Q: How does an antibody cover a site where exposed aromatic and aliphatic side chains lie among acidic ones? The greasy groups favor burial, while the carboxylates need water or polar partners. The target is a polymerase nucleotidyl transferase domain-containing protein from Thermosediminibacteraceae.

Target sequence: MVKAKNEIMEIISDYTGKLRKYIKINRVILFGSYAKGDALKESDVDLAIVSEDFGKMSFFERLELLYKCWNYDVGADLLGYTPEEFEELANKISFVAEILKTGIDVTSNNEKEGA

Starting antibody Fv: VH: DVQLQESGPSLVKPSQTLSLTCSVTGDSVSARQGSWIRKFPGNRLEYMGYVAARYLSGYNPSLKSRISITRDTSKNQYYLDLNSVTTEDTATYYCANFFLKYWGQGTLVTVSA VL: DIVLTQSPATLSVTPGNSVSLSCRASQSVDRYLHWYQQKSHESPRLLIKYASTLESGIPSRFSGSGSGTDFTLSINSVETEDFGMYFCQQSKDQLLTFGGGTKLEIK

Co-folded model of the target and the binder:
């Protein structure tokens, strides 16, 4: 059974709460099938995490952290960008530009946990 | 426990495509983010590339357009395709998770006429 | 490409003695340097990640140090099970590279 949108948002809220122990989160973008509303039972949660703290991390270190915090029964594809990287790629023909075109910024839905 | 297992041919002729499968058990996250590494005669290790997400793959430039790494998350498998092989592609091929903590046992592939 | 140079190529040691293995990077890899052991007919085994962090399940006689371009793997009181190949690997950029290896063998 595909997870309901509010279940996914609860997972994202819990996940970003865990992440905030390690990094400041500038933005969280939900994209892919859950953002479009066409998710299937096997569909991944697709998240782009924007953090200034990724500037101190290699590509592989960022993904290690992002996946370390993901312990849910739904699969995830997790991407990490600095704000600068995200803005640069957003202005080009890029995967980030597609994320912004079709994704949902869920940063504000999760801010109450970061206080 | 996470286990990775390579499968595929042990002998491939020059100019053919080498196709290998990595089967992952014990962790669905490790099945989604995979890498291929090969070890040449003489103990030199070469990172070949990775798949980390539906839209995120990267390849060693030395392999250029000959290589493709893909995944099937419903089967907990990911794949290596290496086109136009030569005898210089003879090596032991390992799959590993993206972070290179969990490795398969390795499979020797010989490219010979 | 970031080239990792390991030395010595072969290191002979009597069990019980301590050794140090060197890995030098052609450019800074900061702390993104990892160490692997590979015994005959086995796959590589991660020992040390991020220069100095001991992987879970690895004996405490193994340790790593260094940053930037110069890194050391140390083994206090070598045991017979420690003989084999040792590789360093960098993850500073997306093109991961390995060193040429050091063979640790019984003297």
């Amino acid at each position: 059974m595909v997870k309901a949108k509010n279940e996914i948002m609860e997972i994202i809220s819990d996940y970003t709460g865990k992440l905030r122990k390690y990094i400041k989160i500038n933005r969280v973008i939900l994209f892919g099938s859950y953002a479009k509303g066409d998710a299937l039972k096997e569909s991944d949660v697709d998240l782009a995490i924007v953090s200034e703290d990724f500037g101190k991390m290699s590509f592989f270190e960022r993904l290690e952290l992002l996946y370390k915090c993901w312990n849910y029964d739904v699969g995830a594809d997790l991407l990490g960008y600095t704000p600068e990287e995200f803005e640069e790629l957003a202005n080009k023909i890029s995967f980030v530009a597609e994320i912004l075109k079709t994704g949902i910024d869920v940063t504000s839905n999760n801010e109450k946990e970061g206080a | 426990d996470v286990q990775l297992q390579e499968s595929g041919p042990s002998l491939v002729k020059p100019s053919q495509t080498l196709s290998l499968t990595c089967s992952v058990t014990g962790d669905s996250v490790s099945a989604r983010q995979g890498s291929w590494i090969r070890k040449f005669p003489g103990n030199r290790l070469e990172y070949m590339g990775y798949v980390a997400a539906r839209y995120l793959s990267g390849y060693n430039p030395s392999l250029k357009s000959r290589i493709s790494i893909t995944r099937d998350t419903s089967k907990n498998q990911y794949y290596l395709d290496l086109n136009s092989v030569t005898t210089e592609d003879t090596a032991t091929y390992y799959c590993a998770n993206f972070f290179l903590k969990y490795w398969g046992q390795g499979t020797l592939v010989t490219v010979s006429a | 490409d970031i080239v990792l140079t390991q030395s010595p190529a072969t290191l002979s040691v009597t069990p019980g003695n301590s050794v140090s293995l060197s890995c030098r990077a052609s450019q800074s890899v900061d702390r993104y340097l990892h160490w692997y052991q590979q015994k005959s007919h086995e796959s590589p085994r991660l020992l040390i990640k991020y220069a100095s962090t001991l992987e879970s399940g690895i004996p405490s006689r193994f340790s790593g140090s260094g940053s930037g371009t110069d890194f050391t793997l140390s083994i206090n009181s070598v045991e017979t099970e420690d003989f084999g190949m040792y590789f360093c690997q960098q993850s500073k950029d997306q093109l991961l590279t390995f060193g040429g290896g050091t063979k640790l063998e019984i003297k």

A: Each replacement has to be weighed against both kinds of surface. All structures and outcomes here come from computation, not from experiment. HC and LC mark the antibody's heavy and light chains, and numbering runs sequentially along each chain instead of following an antibody scheme. Each mutant is built on and compared with the reference, the best design so far.

Q: What does LC Lys92→Tyr do in CDR-L3?

A: Predicted binding is essentially unchanged, so the reference stays. Either side chain only grazes target Ser58, which suggests that this position contributes little.

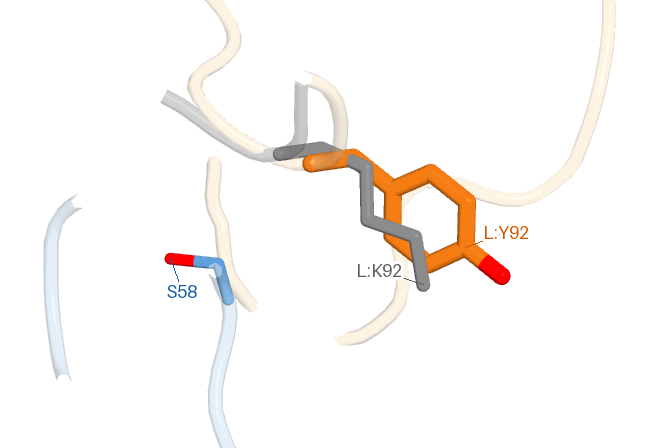
LC Lys92→Tyr beside target Ser58, with the old side chain gray, the new one orange and the target blue. In every panel, a dashed line is a polar contact in that particular model; the discussion ignores those that don't recur across predictions.

Q: What about HC Arg32→Lys, Tyr50→Gly and Phe98→Tyr, one in each heavy-chain CDR, with LC Tyr50→Phe in CDR-L2?

A: This mutant is predicted to bind much more weakly, and it has no reliable pose. In the reference, HC Arg32 forms salt bridges with target Asp44 and Asp77, both HC rings rest on target Phe59, and LC Tyr50 hydrogen-bonds to target Glu64. Any of these could be disturbed, so no single replacement takes the blame.

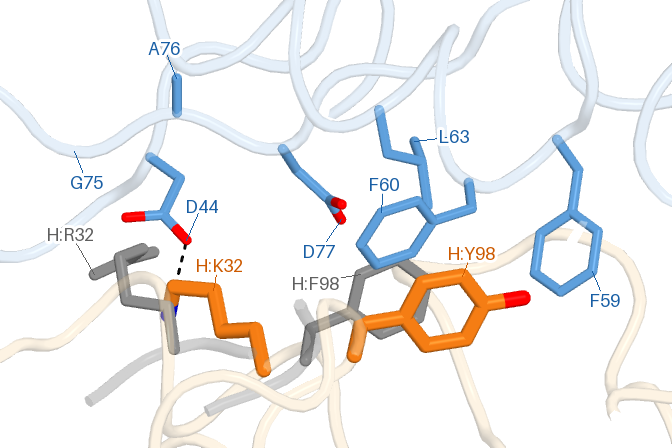
HC Arg32→Lys and Phe98→Tyr, with target Asp44, Phe59, Phe60, Leu63 and Asp77.

Q: And HC Tyr50→Asn alone, in CDR-H2?

A: It is predicted to diminish binding. Tyrosine lies against target Phe59, whereas asparagine only brushes target Phe60. Salt bridges from HC Arg32 to target Asp77 and from HC Arg54 to target Asp46 also disappear, so the ring may help seat the surrounding loops.

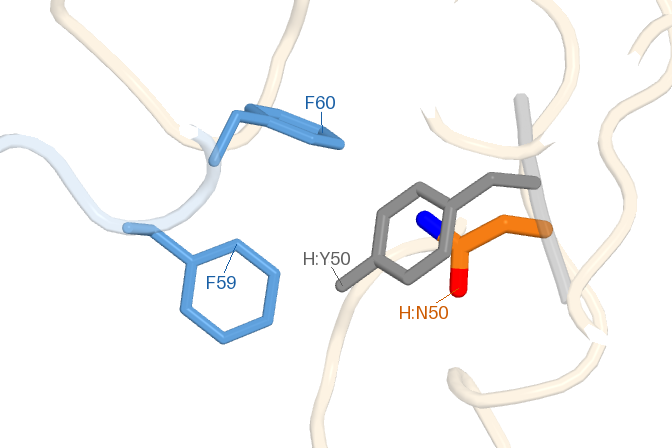
HC Tyr50→Asn near target Phe59 and Phe60.

Q: How does HC Tyr55→Gly fare in the same loop?

A: The mutant is predicted to bind far more weakly and cannot be placed with confidence. Glycine removes the ring that meets target Phe95. Lost aromatic packing and a more flexible backbone are both plausible causes.

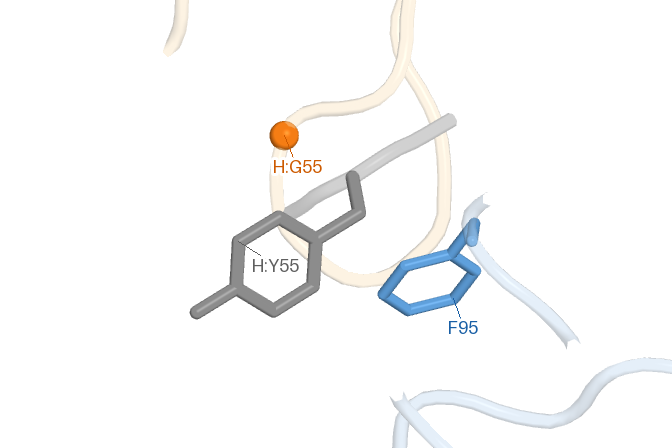
HC Tyr55→Gly laid onto the reference pose, beside target Phe95.

Q: What happens with LC Gln94→Arg in CDR-L3?

A: It is predicted to boost binding, and this mutant becomes the reference. Both residues pack against target Phe59, so the contacts do not explain the gain. Arginine's flat, cationic end may suit an aromatic ring on an acidic surface.

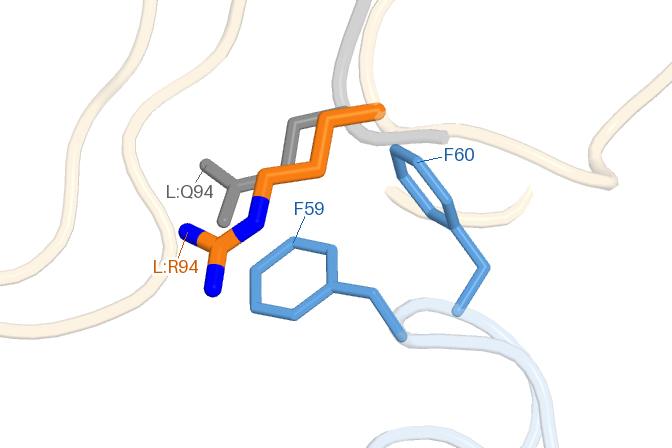
LC Gln94→Arg beside target Phe59 and Phe60.

Q: Suppose HC Gln33→Ile in CDR-H1 and Leu56→Ala in CDR-H2 join LC Arg94→Lys and Leu96→Phe in CDR-L3?

A: Together they are predicted to diminish binding greatly. HC Ile33 adds packing with target Leu63 and both LC positions keep their partners, but HC Ala56 gives up target Phe59 and Leu79. HC Arg32 also loses its salt bridges. New contacts elsewhere apparently fail to compensate.

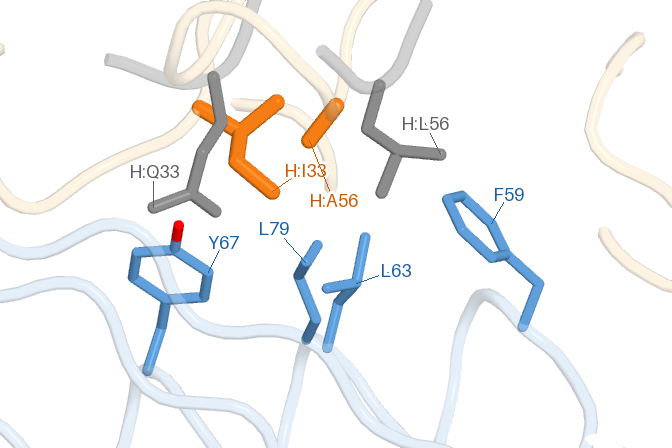
HC Gln33→Ile and Leu56→Ala among target Phe59, Leu63, Tyr67 and Leu79.

Q: What does HC Phe99→His do in CDR-H3?

A: With histidine, the antibody is predicted to bind more weakly. It gains hydrogen bonds to the backbone of target Phe60 and Glu64 but loses phenylalanine's packing on target Leu63. The salt bridge from LC Lys49 to target Glu64 and the backbone hydrogen bond from LC Ser91 to target Ser58 go too. A nonpolar ring seems better suited to this helix face.

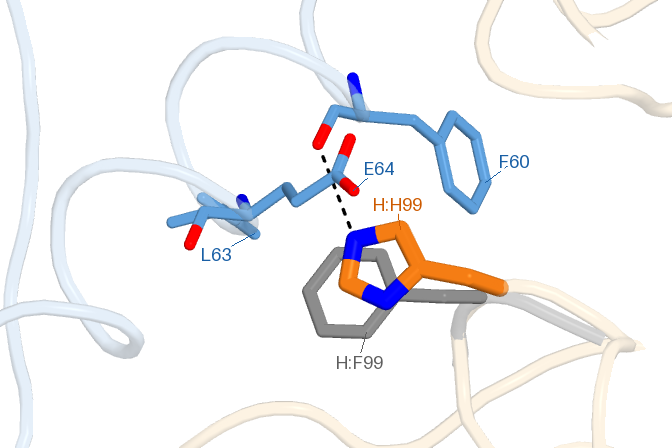
HC Phe99→His with target Phe60, Leu63 and Glu64.

Q: How about HC Val29→Tyr and Gln33→Tyr in CDR-H1, with HC Tyr50→Leu and, in CDR-L3, LC Ser91→Leu?

A: The combination is predicted to diminish binding. HC Tyr33 hydrogen-bonds to target Tyr67 and the Ala76 backbone. However, HC position 29 leaves target Tyr67, HC position 50 trades target Phe59 for Phe60, and LC position 91 loses its bond to target Ser58. The individual effects cannot be separated.

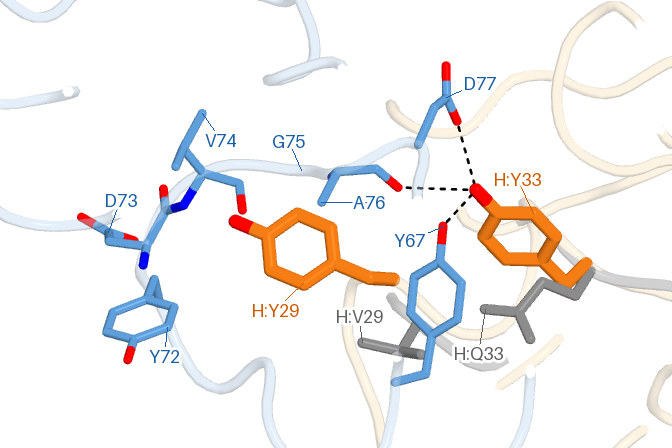
HC Gln33→Tyr and Val29→Tyr near target Tyr67 and the stretch from Tyr72 to Asp77.

Q: And HC Ala53→Phe and Tyr55→Asn in CDR-H2, with LC Tyr32→Glu in CDR-L1 and Asp93→Glu in CDR-L3?

A: This mutant is predicted to bind much more weakly, with no dependable pose. In the reference, LC Tyr32 hydrogen-bonds to target Glu61 and the backbone of Lys56 and Ser58, so a glutamate there might be repelled. The HC Tyr55 ring is also gone again, though neither explanation is isolated here.

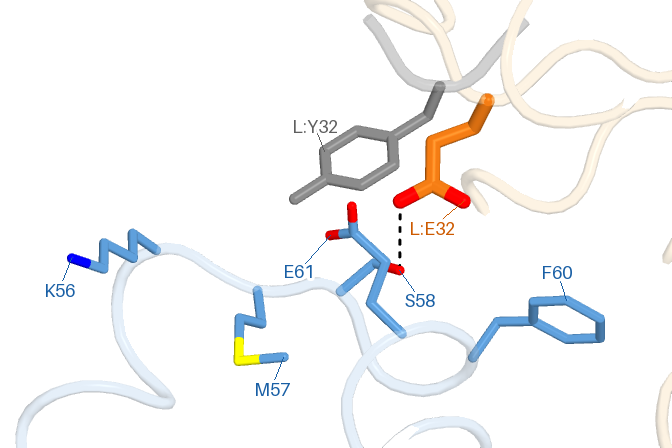
LC Tyr32→Glu beside target Lys56, Met57, Ser58 and Glu61.

Q: What comes of HC Ala52→Trp and Leu56→Tyr in CDR-H2, plus LC Arg31→His in CDR-L1 and LC Arg94→Lys?

A: They are predicted to diminish binding sharply. Both new HC rings find hydrophobic partners, including target Leu79. Yet LC His31 lacks arginine's salt bridge to target Glu61, and those to target Asp46 and Glu64 vanish as well. The added bulk may shift the antibody away from its charged partners.

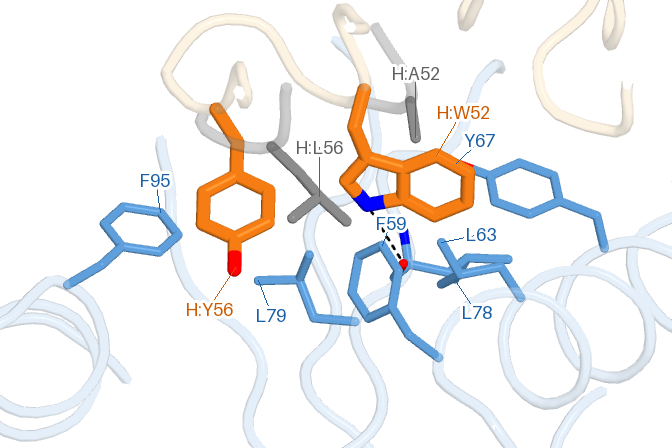
HC Ala52→Trp and Leu56→Tyr among target Phe59, Leu63, Leu79 and Phe95.

Q: What about HC Val29→Gln alone?

A: The mutant is predicted to bind more tightly and becomes the reference. Valine packs against target Tyr67, while glutamine only skims target Tyr67 and Trp70. Nearby, HC Arg32 gains packing with target Asp44, so the benefit may be indirect.

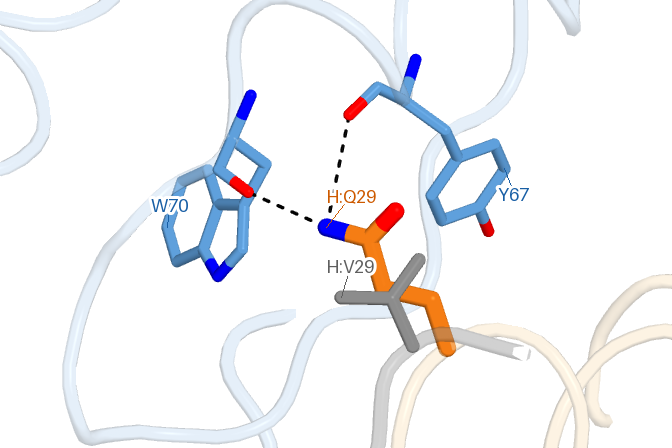
HC Val29→Gln beside target Tyr67 and Trp70.

Q: How does HC Arg54→Gly in CDR-H2 turn out?

A: It is predicted to diminish binding. Arginine makes a salt bridge with target Asp46 and a backbone hydrogen bond to target Asp77, and glycine keeps neither. A positive charge here probably helps the antibody cover these acidic strands.

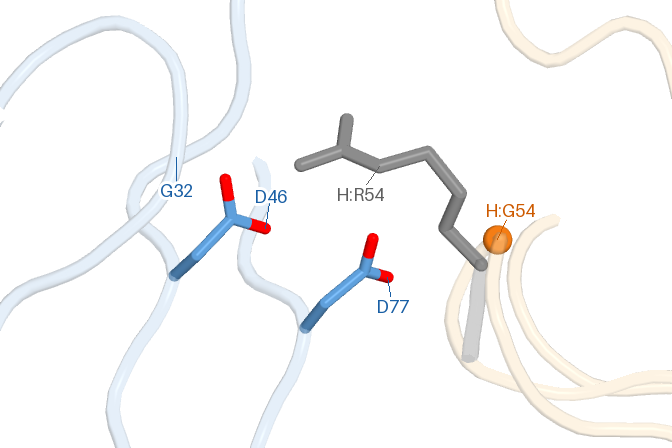
HC Arg54→Gly with target Asp46 and Asp77.

Q: And reversing a charge with LC Lys92→Glu?

A: Predicted binding stays about the same, and the reference keeps lysine. Like lysine and tyrosine, glutamate scarcely reaches target Ser58, which fits a tolerant position at the rim.

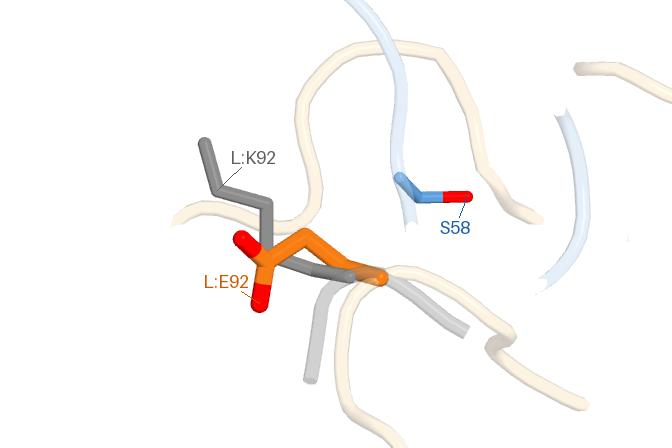
LC Lys92→Glu near target Ser58.

Q: What if HC Gln29→Val, Ser30→Gly and Gly34→Ser in CDR-H1 accompany LC Arg94→Glu?

A: That mutant is predicted to bind more weakly. HC Val29 just brushes target Trp70, HC positions 30 and 34 have no lasting contact before or after, and LC Glu94 still meets target Phe59. HC Arg32, however, loses packing and its salt bridge to target Asp77. A reshaped CDR-H1 or the reversed LC charge could be responsible.

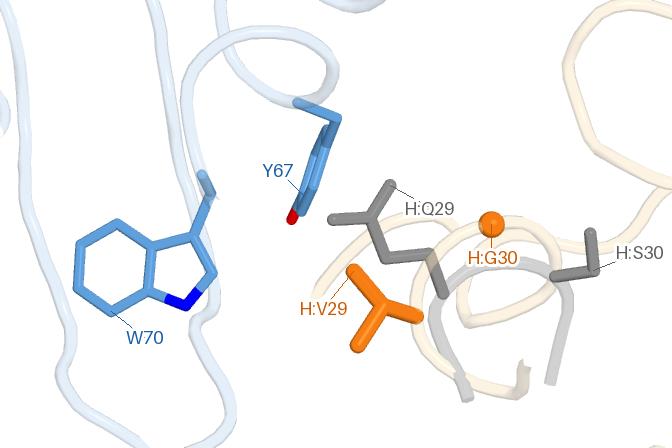
HC Gln29→Val and Ser30→Gly near target Tyr67 and Trp70.

Q: What about HC Gln33→Val with LC Tyr32→Phe, Arg94→Pro and Leu96→Thr?

A: These are predicted to diminish binding severely, leaving the pose uncertain. Valine cannot reproduce the side-chain hydrogen bonding of HC Gln33 near target Tyr67, and phenylalanine lacks the LC Tyr32 hydroxyl. Proline and threonine may also disturb CDR-L3 where it meets target Phe59 and Phe60. Which matters most is unresolved.

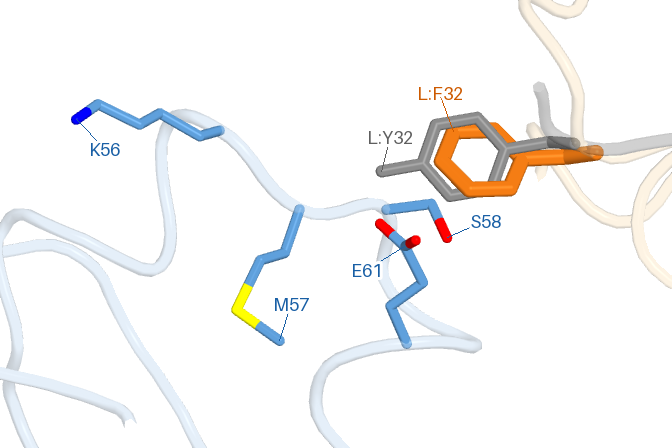
LC Tyr32→Phe with target Lys56, Met57, Ser58 and Glu61.

Q: And HC Gln33→Asn and Phe98→Leu, with LC Lys49→Asp in the framework and Ala51→Val in CDR-L2?

A: This mutant is predicted to bind more tightly, so all four replacements enter the reference. The contacts explain it poorly. HC Asn33 lacks the hydrogen bond to target Tyr67, and HC Leu98 keeps target Phe60 and Leu63 but drops Phe59. LC Asp49 puts a like charge beside target Glu64 in place of a salt bridge, while LC position 51 still has no stable contact.

Gains elsewhere may compensate: HC Gln29 packs against target Tyr67, HC Ala52 makes a backbone hydrogen bond to that residue, and HC Tyr50 reaches target Phe60. No one replacement can be credited.

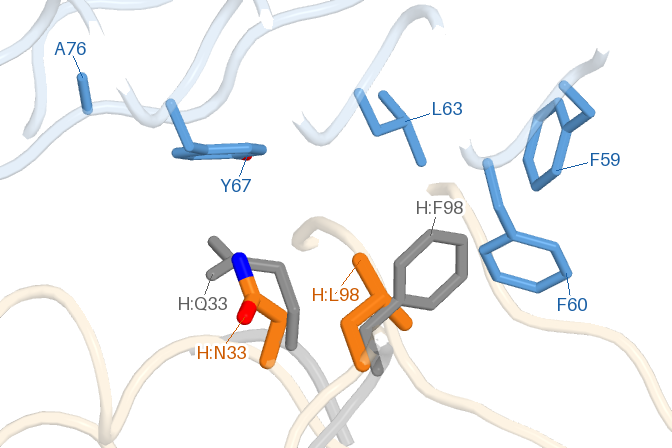
HC Phe98→Leu and Gln33→Asn among target Phe59, Phe60, Leu63 and Tyr67.

Q: What does HC Gln29→Asn do?

A: It leaves predicted binding about level, so glutamine stays. In this reference, glutamine packs against target Tyr67 and Trp70 and hydrogen-bonds to the Ala76 backbone. The shorter asparagine makes only glancing contacts, but HC Asn33 gains a hydrogen bond to target Tyr67, perhaps offsetting the losses.

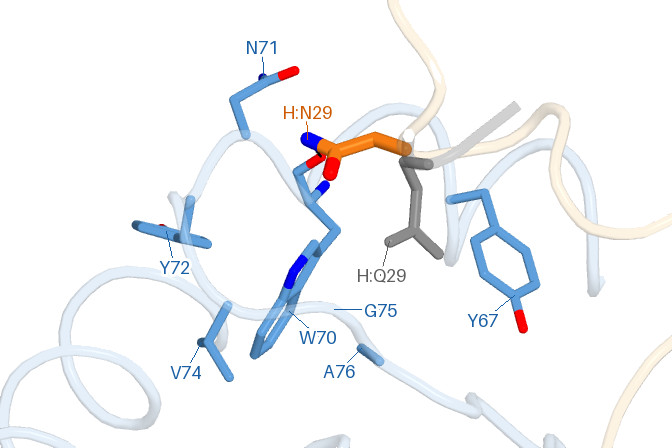
HC Gln29→Asn near target Tyr67, Trp70, Tyr72 and Ala76.

Q: Which design comes out best overall?

A: It carries HC Val29→Gln, Gln33→Asn and Phe98→Leu, with LC Lys49→Asp, Ala51→Val and Gln94→Arg. It is predicted to bind far more tightly than the starting antibody, and its interface is modelled with confidence.

Its sequence: VH: DVQLQESGPSLVKPSQTLSLTCSVTGDSQSARNGSWIRKFPGNRLEYMGYVAARYLSGYNPSLKSRISITRDTSKNQYYLDLNSVTTEDTATYYCANLFLKYWGQGTLVTVSA VL: DIVLTQSPATLSVTPGNSVSLSCRASQSVDRYLHWYQQKSHESPRLLIDYVSTLESGIPSRFSGSGSGTDFTLSINSVETEDFGMYFCQQSKDRLLTFGGGTKLEIK

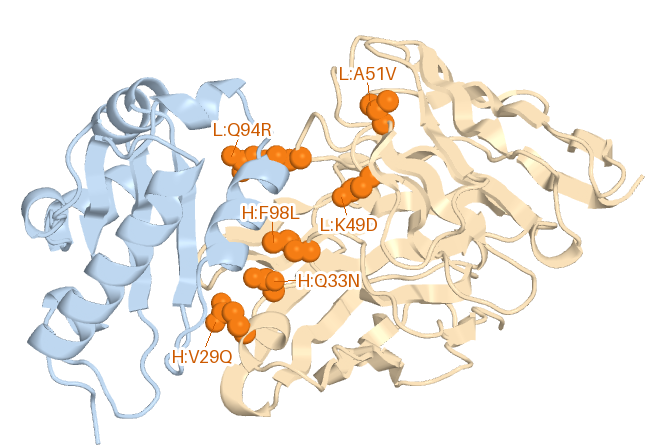
The final complex, with the target pale blue, the antibody pale orange and side chains that differ from the start as orange spheres.

Q: So what does this target want from a binder?

A: The predictions favor hydrophobic packing flanked by arginines. Single replacements support aromatic rings at HC 50, 55 and 99, against target Phe59, Phe95 and Leu63 respectively. They also support arginine at HC 54 for target Asp46, arginine at LC 94 beside target Phe59, and an amide side chain at HC 29. LC 92 tolerates varied chemistry.

Combined mutants suggest, less firmly, keeping HC Arg32 for target Asp44 and Asp77, HC Leu56 for target Phe59 and Leu79, and LC Arg31 and Tyr32 around target Glu61. Not every target acid needs a cation, since the best design has no salt bridge to Glu64. The predictions disfavor exchanging the key rings for glycine or more polar side chains, and adding bulk at the expense of the salt bridges to the target's aspartates.